# Variants of a minibinder against flavin reductase

The target is flavin reductase from Hyphomicrobiales: MSRIAATVHVVTTDGPAGRHGATATSVVSLTDQPPTLVVCLNLSSRSHRIASQNGIVAVNALSADQEDIARAFSRSSGGAGDDRFAHGEWAPLITGAPTLAHALAVFDGRIVSEIVVGTHAAMVVQLEAVRFAKGPTDGLSYHRRRYRPYSGAAG

The starting minibinder, the first baseline, is: SPDAAFTSRLKAGNLRVTIALDKDGDVTFYETAGGKNGKMFRVIAKLLGESAKKVSSPEDARRLMQEVRRIIKEFDPEAKIEIEEEVKN

Predicted starting complex, target first:
Amino acid sequence: MSRIAATVHVVTTDGPAGRHGATATSVVSLTDQPPTLVVCLNLSSRSHRIASQNGIVAVNALSADQEDIARAFSRSSGGAGDDRFAHGEWAPLITGAPTLAHALAVFDGRIVSEIVVGTHAAMVVQLEAVRFAKGPTDGLSYHRRRYRPYSGAAG
Amino acid sequence: SPDAAFTSRLKAGNLRVTIALDKDGDVTFYETAGGKNGKMFRVIAKLLGESAKKVSSPEDARRLMQEVRRIIKEFDPEAKIEIEEEVKN
Repeated sequence: MSRIAATVHVVTTDGPAGRHGATATSVVSLTDQPPTLVVCLNLSSRSHRIASQNGIVAVNALSADQEDIARAFSRSSGGAGDDRFAHGEWAPLITGAPTLAHALAVFDGRIVSEIVVGTHAAMVVQLEAVRFAKGPTDGLSYHRRRYRPYSGAAG
Repeated sequence: SPDAAFTSRLKAGNLRVTIALDKDGDVTFYETAGGKNGKMFRVIAKLLGESAKKVSSPEDARRLMQEVRRIIKEFDPEAKIEIEEEVKN
């Protein structure tokens, strides 16, 4: 049985707690009535704290040519002048969460509940909007500690 | 998209679907969830996601929007659907 590579996303938010985002691979579809995703974040992370306070997130599924964005949003913020949003073009869609131009797909939603398990929160995100970008493009995956393109679309 | 050369916008109650082609031929799709009909939203989102690579002209976009209209009518035969187009020179 082959191990399935993880799809790379950037989870973003903005609001009263400020603008923030982080690279994530822990995004799953939960139900389609209503359309809902689950985003898992470490409870101690800045990402979880800010997203939880803002109440909104966008899940930006990266295209294969956006590895630089995945890397920028996966770094620990430790120094002055770290503006990860300088990588990529960002604008709000419906909720106000930043959304990434040319991403493979964008899922914009509101956090309606959280389930805490150990060190992590599973944030239940009810979708308000979805955007898909242009043409034939591969998605970005992360497998065996490496970023790789994958063909996500049926031909 | 403020730079789109062709935009088609569908409105049906709270549902909004936008198909935009920019001046380089790039295409973006946009769909909002409307109320509790999440199954319809998912079906339309799946169609739009699968069709992104096949839309390269206003004719393609119009064909796709007619498919969206057909799906909405299947879920709600009495839906009032408005479609507007904008072309920038």

All structures here are computed, and every effect on binding is a prediction rather than a measurement.

1. What does D26N+E31L+K39S do to the binder? Its E31 forms a backbone hydrogen bond with target V130, while D26 grazes target H102 and K134, and K39 grazes target D32 and Q33. The mutant is predicted to bind worse. It has no reliable pose, and the three mutations cannot be judged separately.

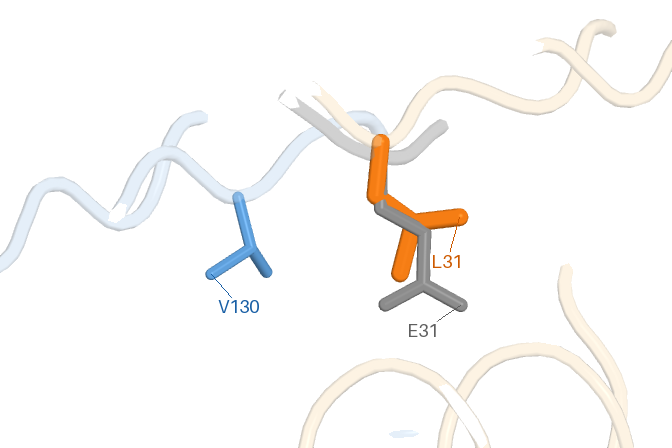
E31L beside target V130, with the old side chain gray, the new one orange and the target blue. Dashes in these pictures mark polar contacts in a single prediction; the discussion ignores those that don't recur across predictions.

2. How does T32R fare, at a position in the binder's third strand that lightly touches target E128 and A129? It is computed to be unfavorable. The binder cannot be placed with confidence, so contacts offer no explanation.

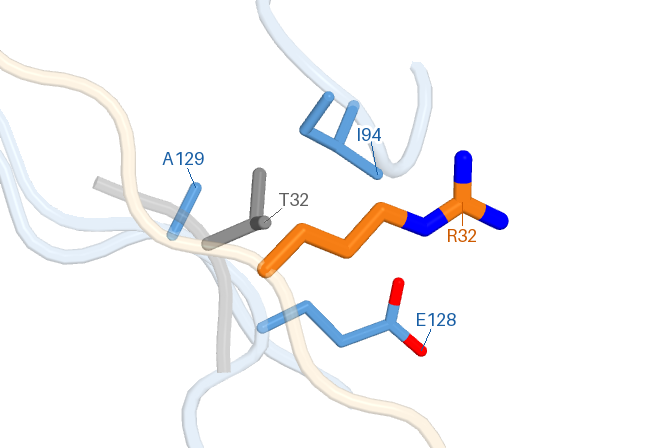
T32R with target I94, E128 and A129.

3. What follows from K39D, a charge reversal where the binder's first helix brushes target D32 and Q33? The mutation is predicted to weaken binding. Repulsion from target D32 is plausible, but there is no dependable pose to confirm it.

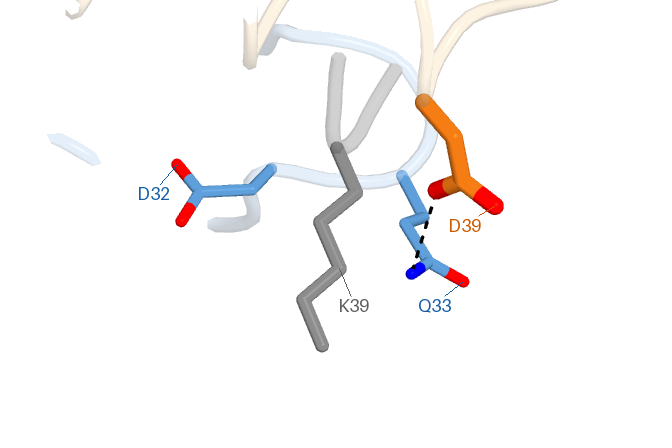
K39D with target D32 and Q33.

4. How does G38K+A52V+K53N affect this helix? G38 skims target D32, Q33 and P35, A52 shares a backbone hydrogen bond with target G135, and K53 rests against target G135 and P136. The mutant is predicted to bind far better and becomes the baseline. K38 now lies against target P35, V52 meets target F132 and K134, and N53 hydrogen-bonds to the backbone of target G135. The pose shifts: binder G25, V27 and F29 pair with the backbone of target K134, F132 and V130, replacing the earlier strand pairing, and binder R42 loses its salt bridge to target D32. Added nonpolar packing may help, though no single mutation can take the credit.

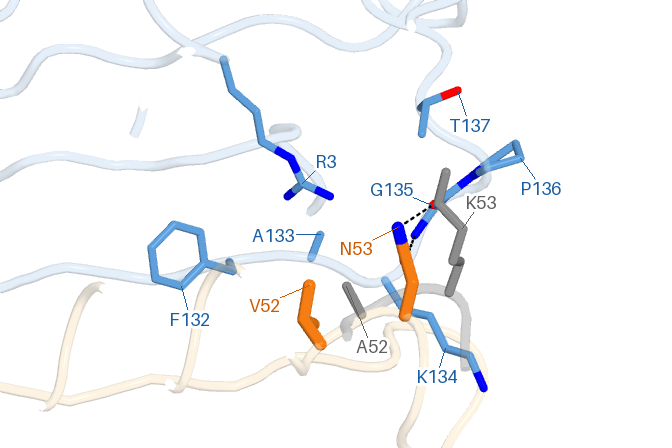
A52V+K53N with target R3 and F132 through T137.

5. What about D26E+F41L+R42Y? Binder F41 nestles among target P35 and L127 through V130, R42 contacts target P34, and D26 just reaches target F132 and A133. This combination is computed to be unfavorable. L41 makes no lasting contact, Y42 turns to target D32, and E26 stays peripheral. Losing the aromatic packing is a likely cause, although it is not tested alone here.

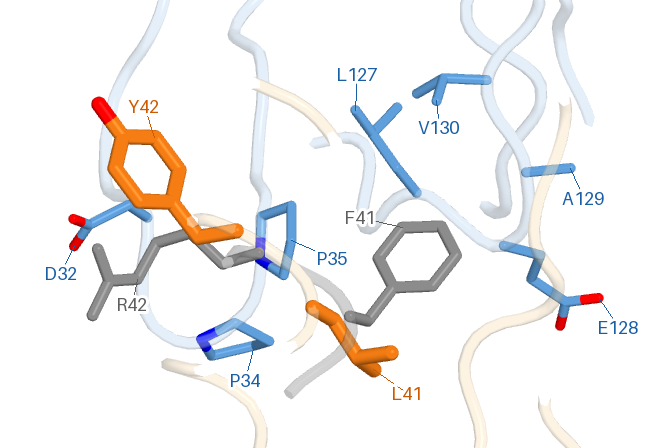
F41L+R42Y with target D32, P34, P35 and L127 through V130.

6. What happens with Y30I, which replaces a strand tyrosine lying against target I94 and A129? It is predicted to strengthen binding greatly and joins the baseline. The pose moves again: I30 takes over the backbone pairing with target F132, and binder G25 loses its bond to target K134. Binder D26 gains a salt bridge to that lysine, while F29 and E31 meet target R131 and L93, respectively. Isoleucine's branched side chain suits a strand and may favor this new alignment.

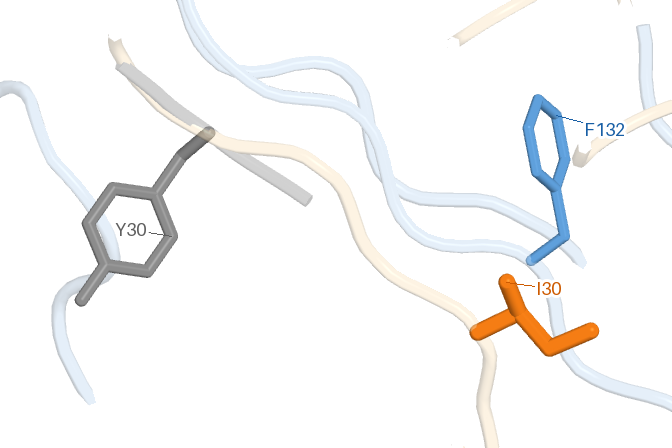
Y30I with target F132, the old binder laid onto the new pose.

7. Does T32L matter, now that binder T32 pairs with the backbone of target V130? Predicted binding is about the same, so the baseline keeps threonine. L32 preserves the hydrogen bond, and both it and binder F41 gain packing against target V130. The backbone bond seems to count for more than this extra contact.

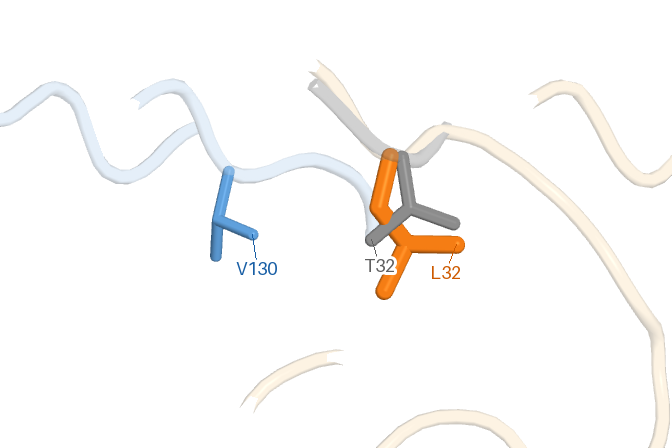
T32L with target V130.

8. What does L48W do where the binder's helix leans on target F132? The mutant is predicted to bind far worse. W48 still meets that ring, and binder F41 adds contact with target V130, so the contacts do not explain the loss. The bulky indole may fit poorly in a space suited to leucine.

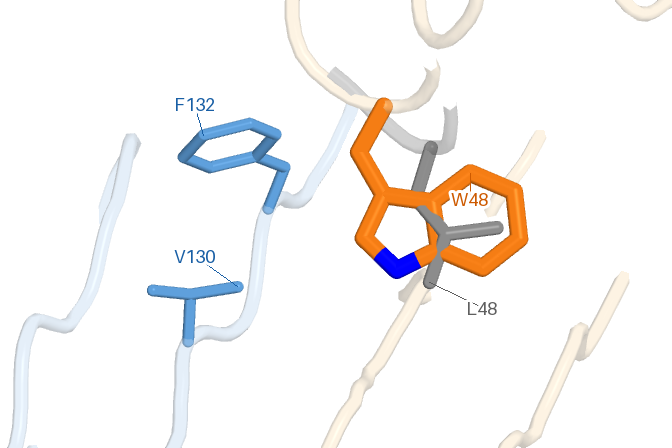
L48W with target V130 and F132.

9. How does R42E fare, given that the arginine lies against target D32, Q33 and P35? It is computed to be roughly neutral and is not kept. E42 retains only the contact with target P35. A positive charge here appears dispensable, despite the target's nearby aspartate.

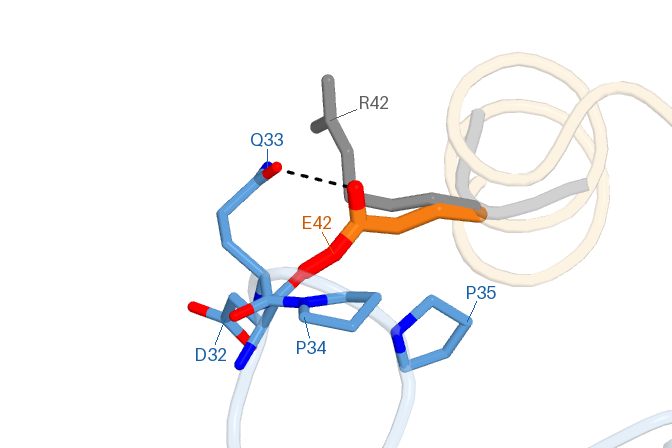
R42E with target D32 through P35.

10. What comes of D26W+T32W+G34K? Binder D26 forms the salt bridge to target K134, while T32 and G34 pair with the backbone of target V130 and E128. Together the mutations are predicted to weaken binding. In a shifted pose, W26 spreads over target H102 and A133 through P136, W32 meets target I94 and A129, and K34 has no stable partner. Binder I30 also loses its bond to target F132. The new packing probably cannot repay the lost strand pairing.

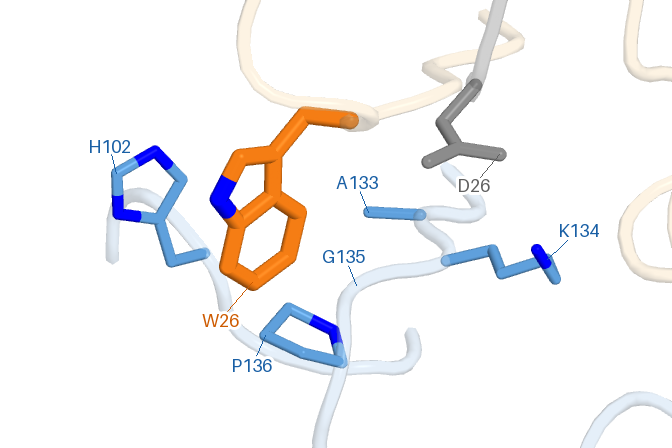
D26W with target H102 and A133 through P136, the old binder laid onto the new pose.

11. What is the effect of F41E, at the ring that sits among target P35, L127, E128 and A129? It is computed to be strongly unfavorable. No trustworthy pose emerges. Glutamate likely gives up the nonpolar packing while bringing a negative charge close to target E128.

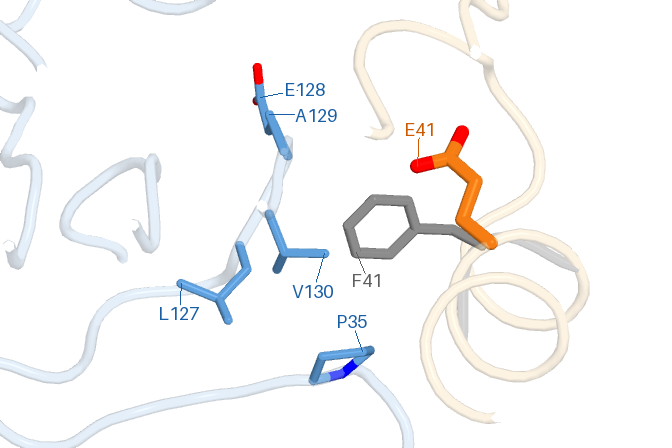
F41E laid onto the baseline pose, with target P35 and L127 through V130.

12. How does T32L+G49V+V52I compare? Binder T32 pairs with target V130, G49 hardly reaches target F132, and V52 fits against target F132, A133 and K134. The mutant is predicted to bind worse. L32 keeps its bond and V49 presses on target F132, but I52 retains only target K134, and the salt bridge from binder D26 disappears. Since T32L alone is neutral, added bulk in the helix is the likelier cause.

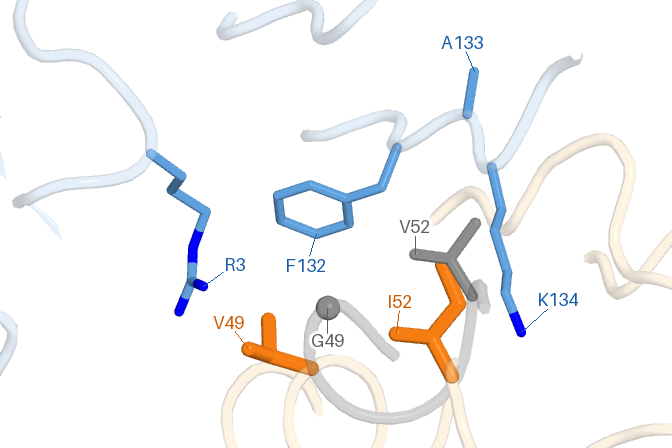
G49V+V52I with target R3, F132, A133 and K134.

13. And T32I, which keeps threonine's branching at the position paired with target V130? Computed binding is essentially unchanged, and the baseline stands. The backbone bond persists, and binder F41 gains contact with target V130. As with leucine, the result suggests that threonine's hydroxyl is not needed.

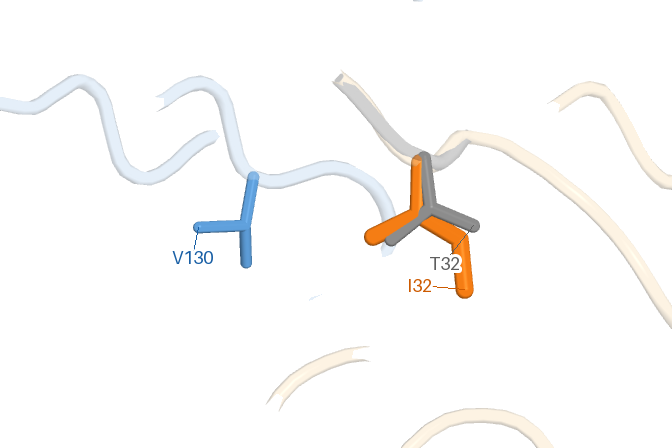
T32I with target V130.

14. What does V27D do in a binder loop that only brushes target F132 and K134? The mutation is predicted to weaken binding. D27 grazes target H102, and binder T28 and V55 gain hydrogen bonds to target K134, but D26 loses its salt bridge and E31 leaves target L93. A second acid next to D26 may rearrange the loop.

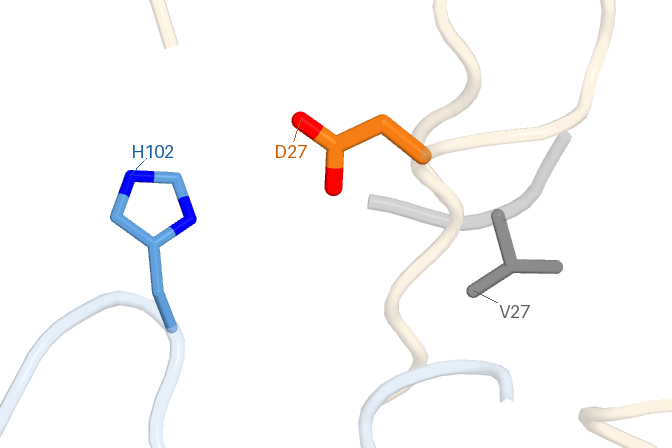
V27D with target H102, the old binder laid onto the new pose.

15. Does N14D have an effect from a loop with no consistent target contact? Predicted binding stays about level, and the mutation is not carried forward. D14 also has no regular partner, which probably explains why its charge is tolerated.

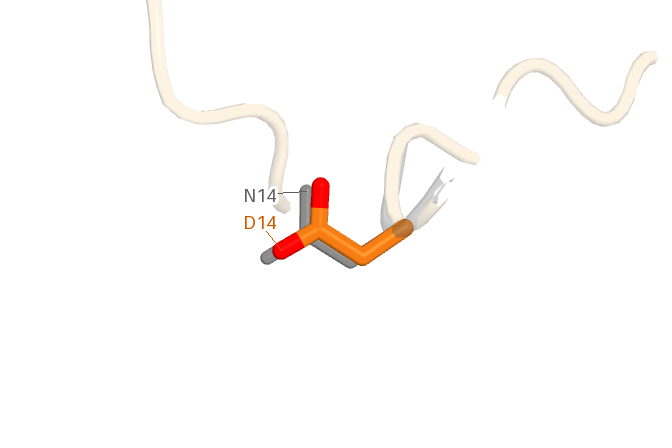
N14D, with no target residue close enough to draw.

16. What results from F29L+G34R+F41M? Binder F29 rests on target R131, G34 pairs with target E128, and F41 contacts target P35 and L127 through A129. The mutant is predicted to bind much worse. L29 keeps its partner, R34 keeps the backbone bond and adds target I94, and binder K38 gains a salt bridge to target E128. M41, however, misses target P35 and L127. That loss fits the other replacements of F41, though all three mutations may contribute.

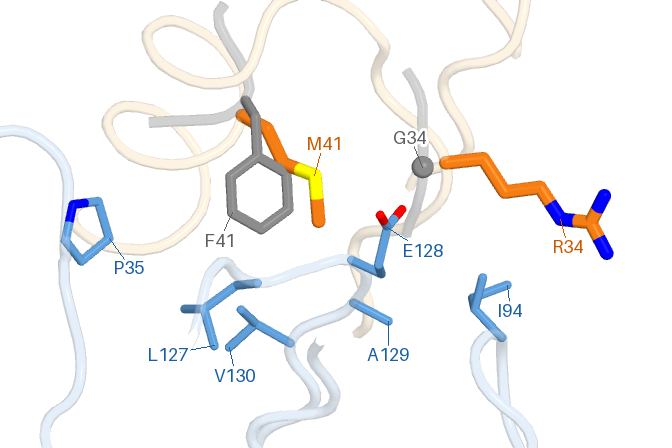
G34R+F41M with target P35, I94 and L127 through V130.

17. What happens when R42G removes the side chain lying against target D32, Q33 and P35? The mutation is computed to be favorable and is kept. G42 only skims those residues, so the contacts do not account for the gain. Because glutamate is neutral here, relief of crowding seems more plausible than a charge effect.

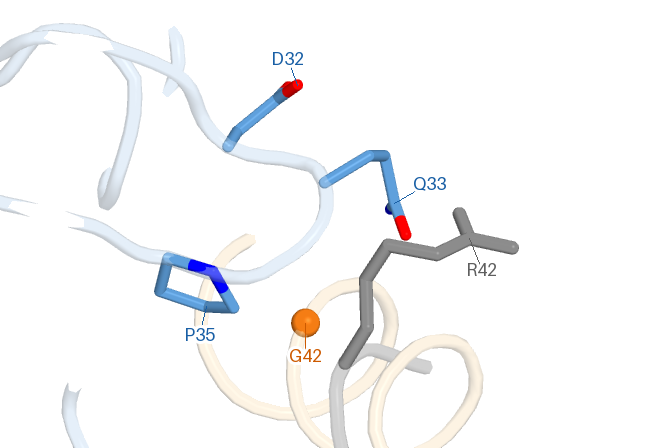
R42G with target D32, Q33 and P35.

The best design carries Y30I+G38K+R42G+A52V+K53N and is predicted to bind far better than the start: SPDAAFTSRLKAGNLRVTIALDKDGDVTFIETAGGKNKKMFGVIAKLLGESVNKVSSPEDARRLMQEVRRIIKEFDPEAKIEIEEEVKN

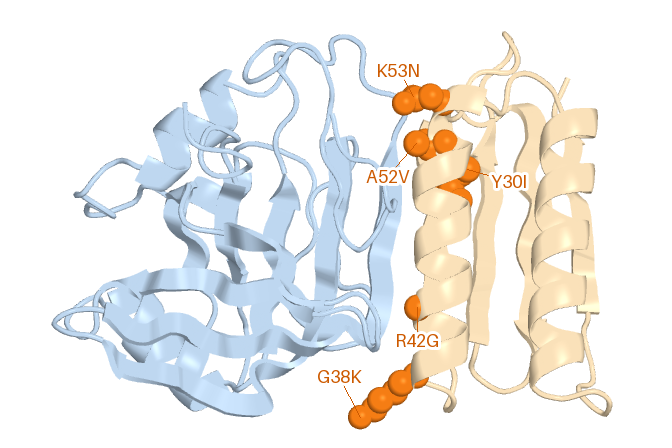
The final complex, with the target pale blue, the binder pale orange and side chains that differ from the start as orange spheres.

The predictions favor a binder that pairs with the target's strand, joining the backbone of binder positions 30, 32 and 34 to target F132, V130 and E128. Isoleucine is much preferred to tyrosine at 30, while threonine, leucine and isoleucine serve about equally at 32. Alongside, binder F29 lies against target R131, and the acidic D26 and E31 form salt bridges with target K134 and R131.

On the binder's helix, the predictions favor phenylalanine at 41, against target P35 and L127 through A129, and moderately sized nonpolar residues, L48 and V52, around target F132. V52 is supported as part of a set with N53 and K38, which in the final model hydrogen-bonds to target Q126. Glycine is preferred to arginine at 42. The modeled results argue against tryptophan at 48, an acid at 27 or 41 and, in the starting design, arginine at 32 or aspartate at 39. They also discourage combinations that add contacts at the expense of the strand pairing or the ring of binder F41.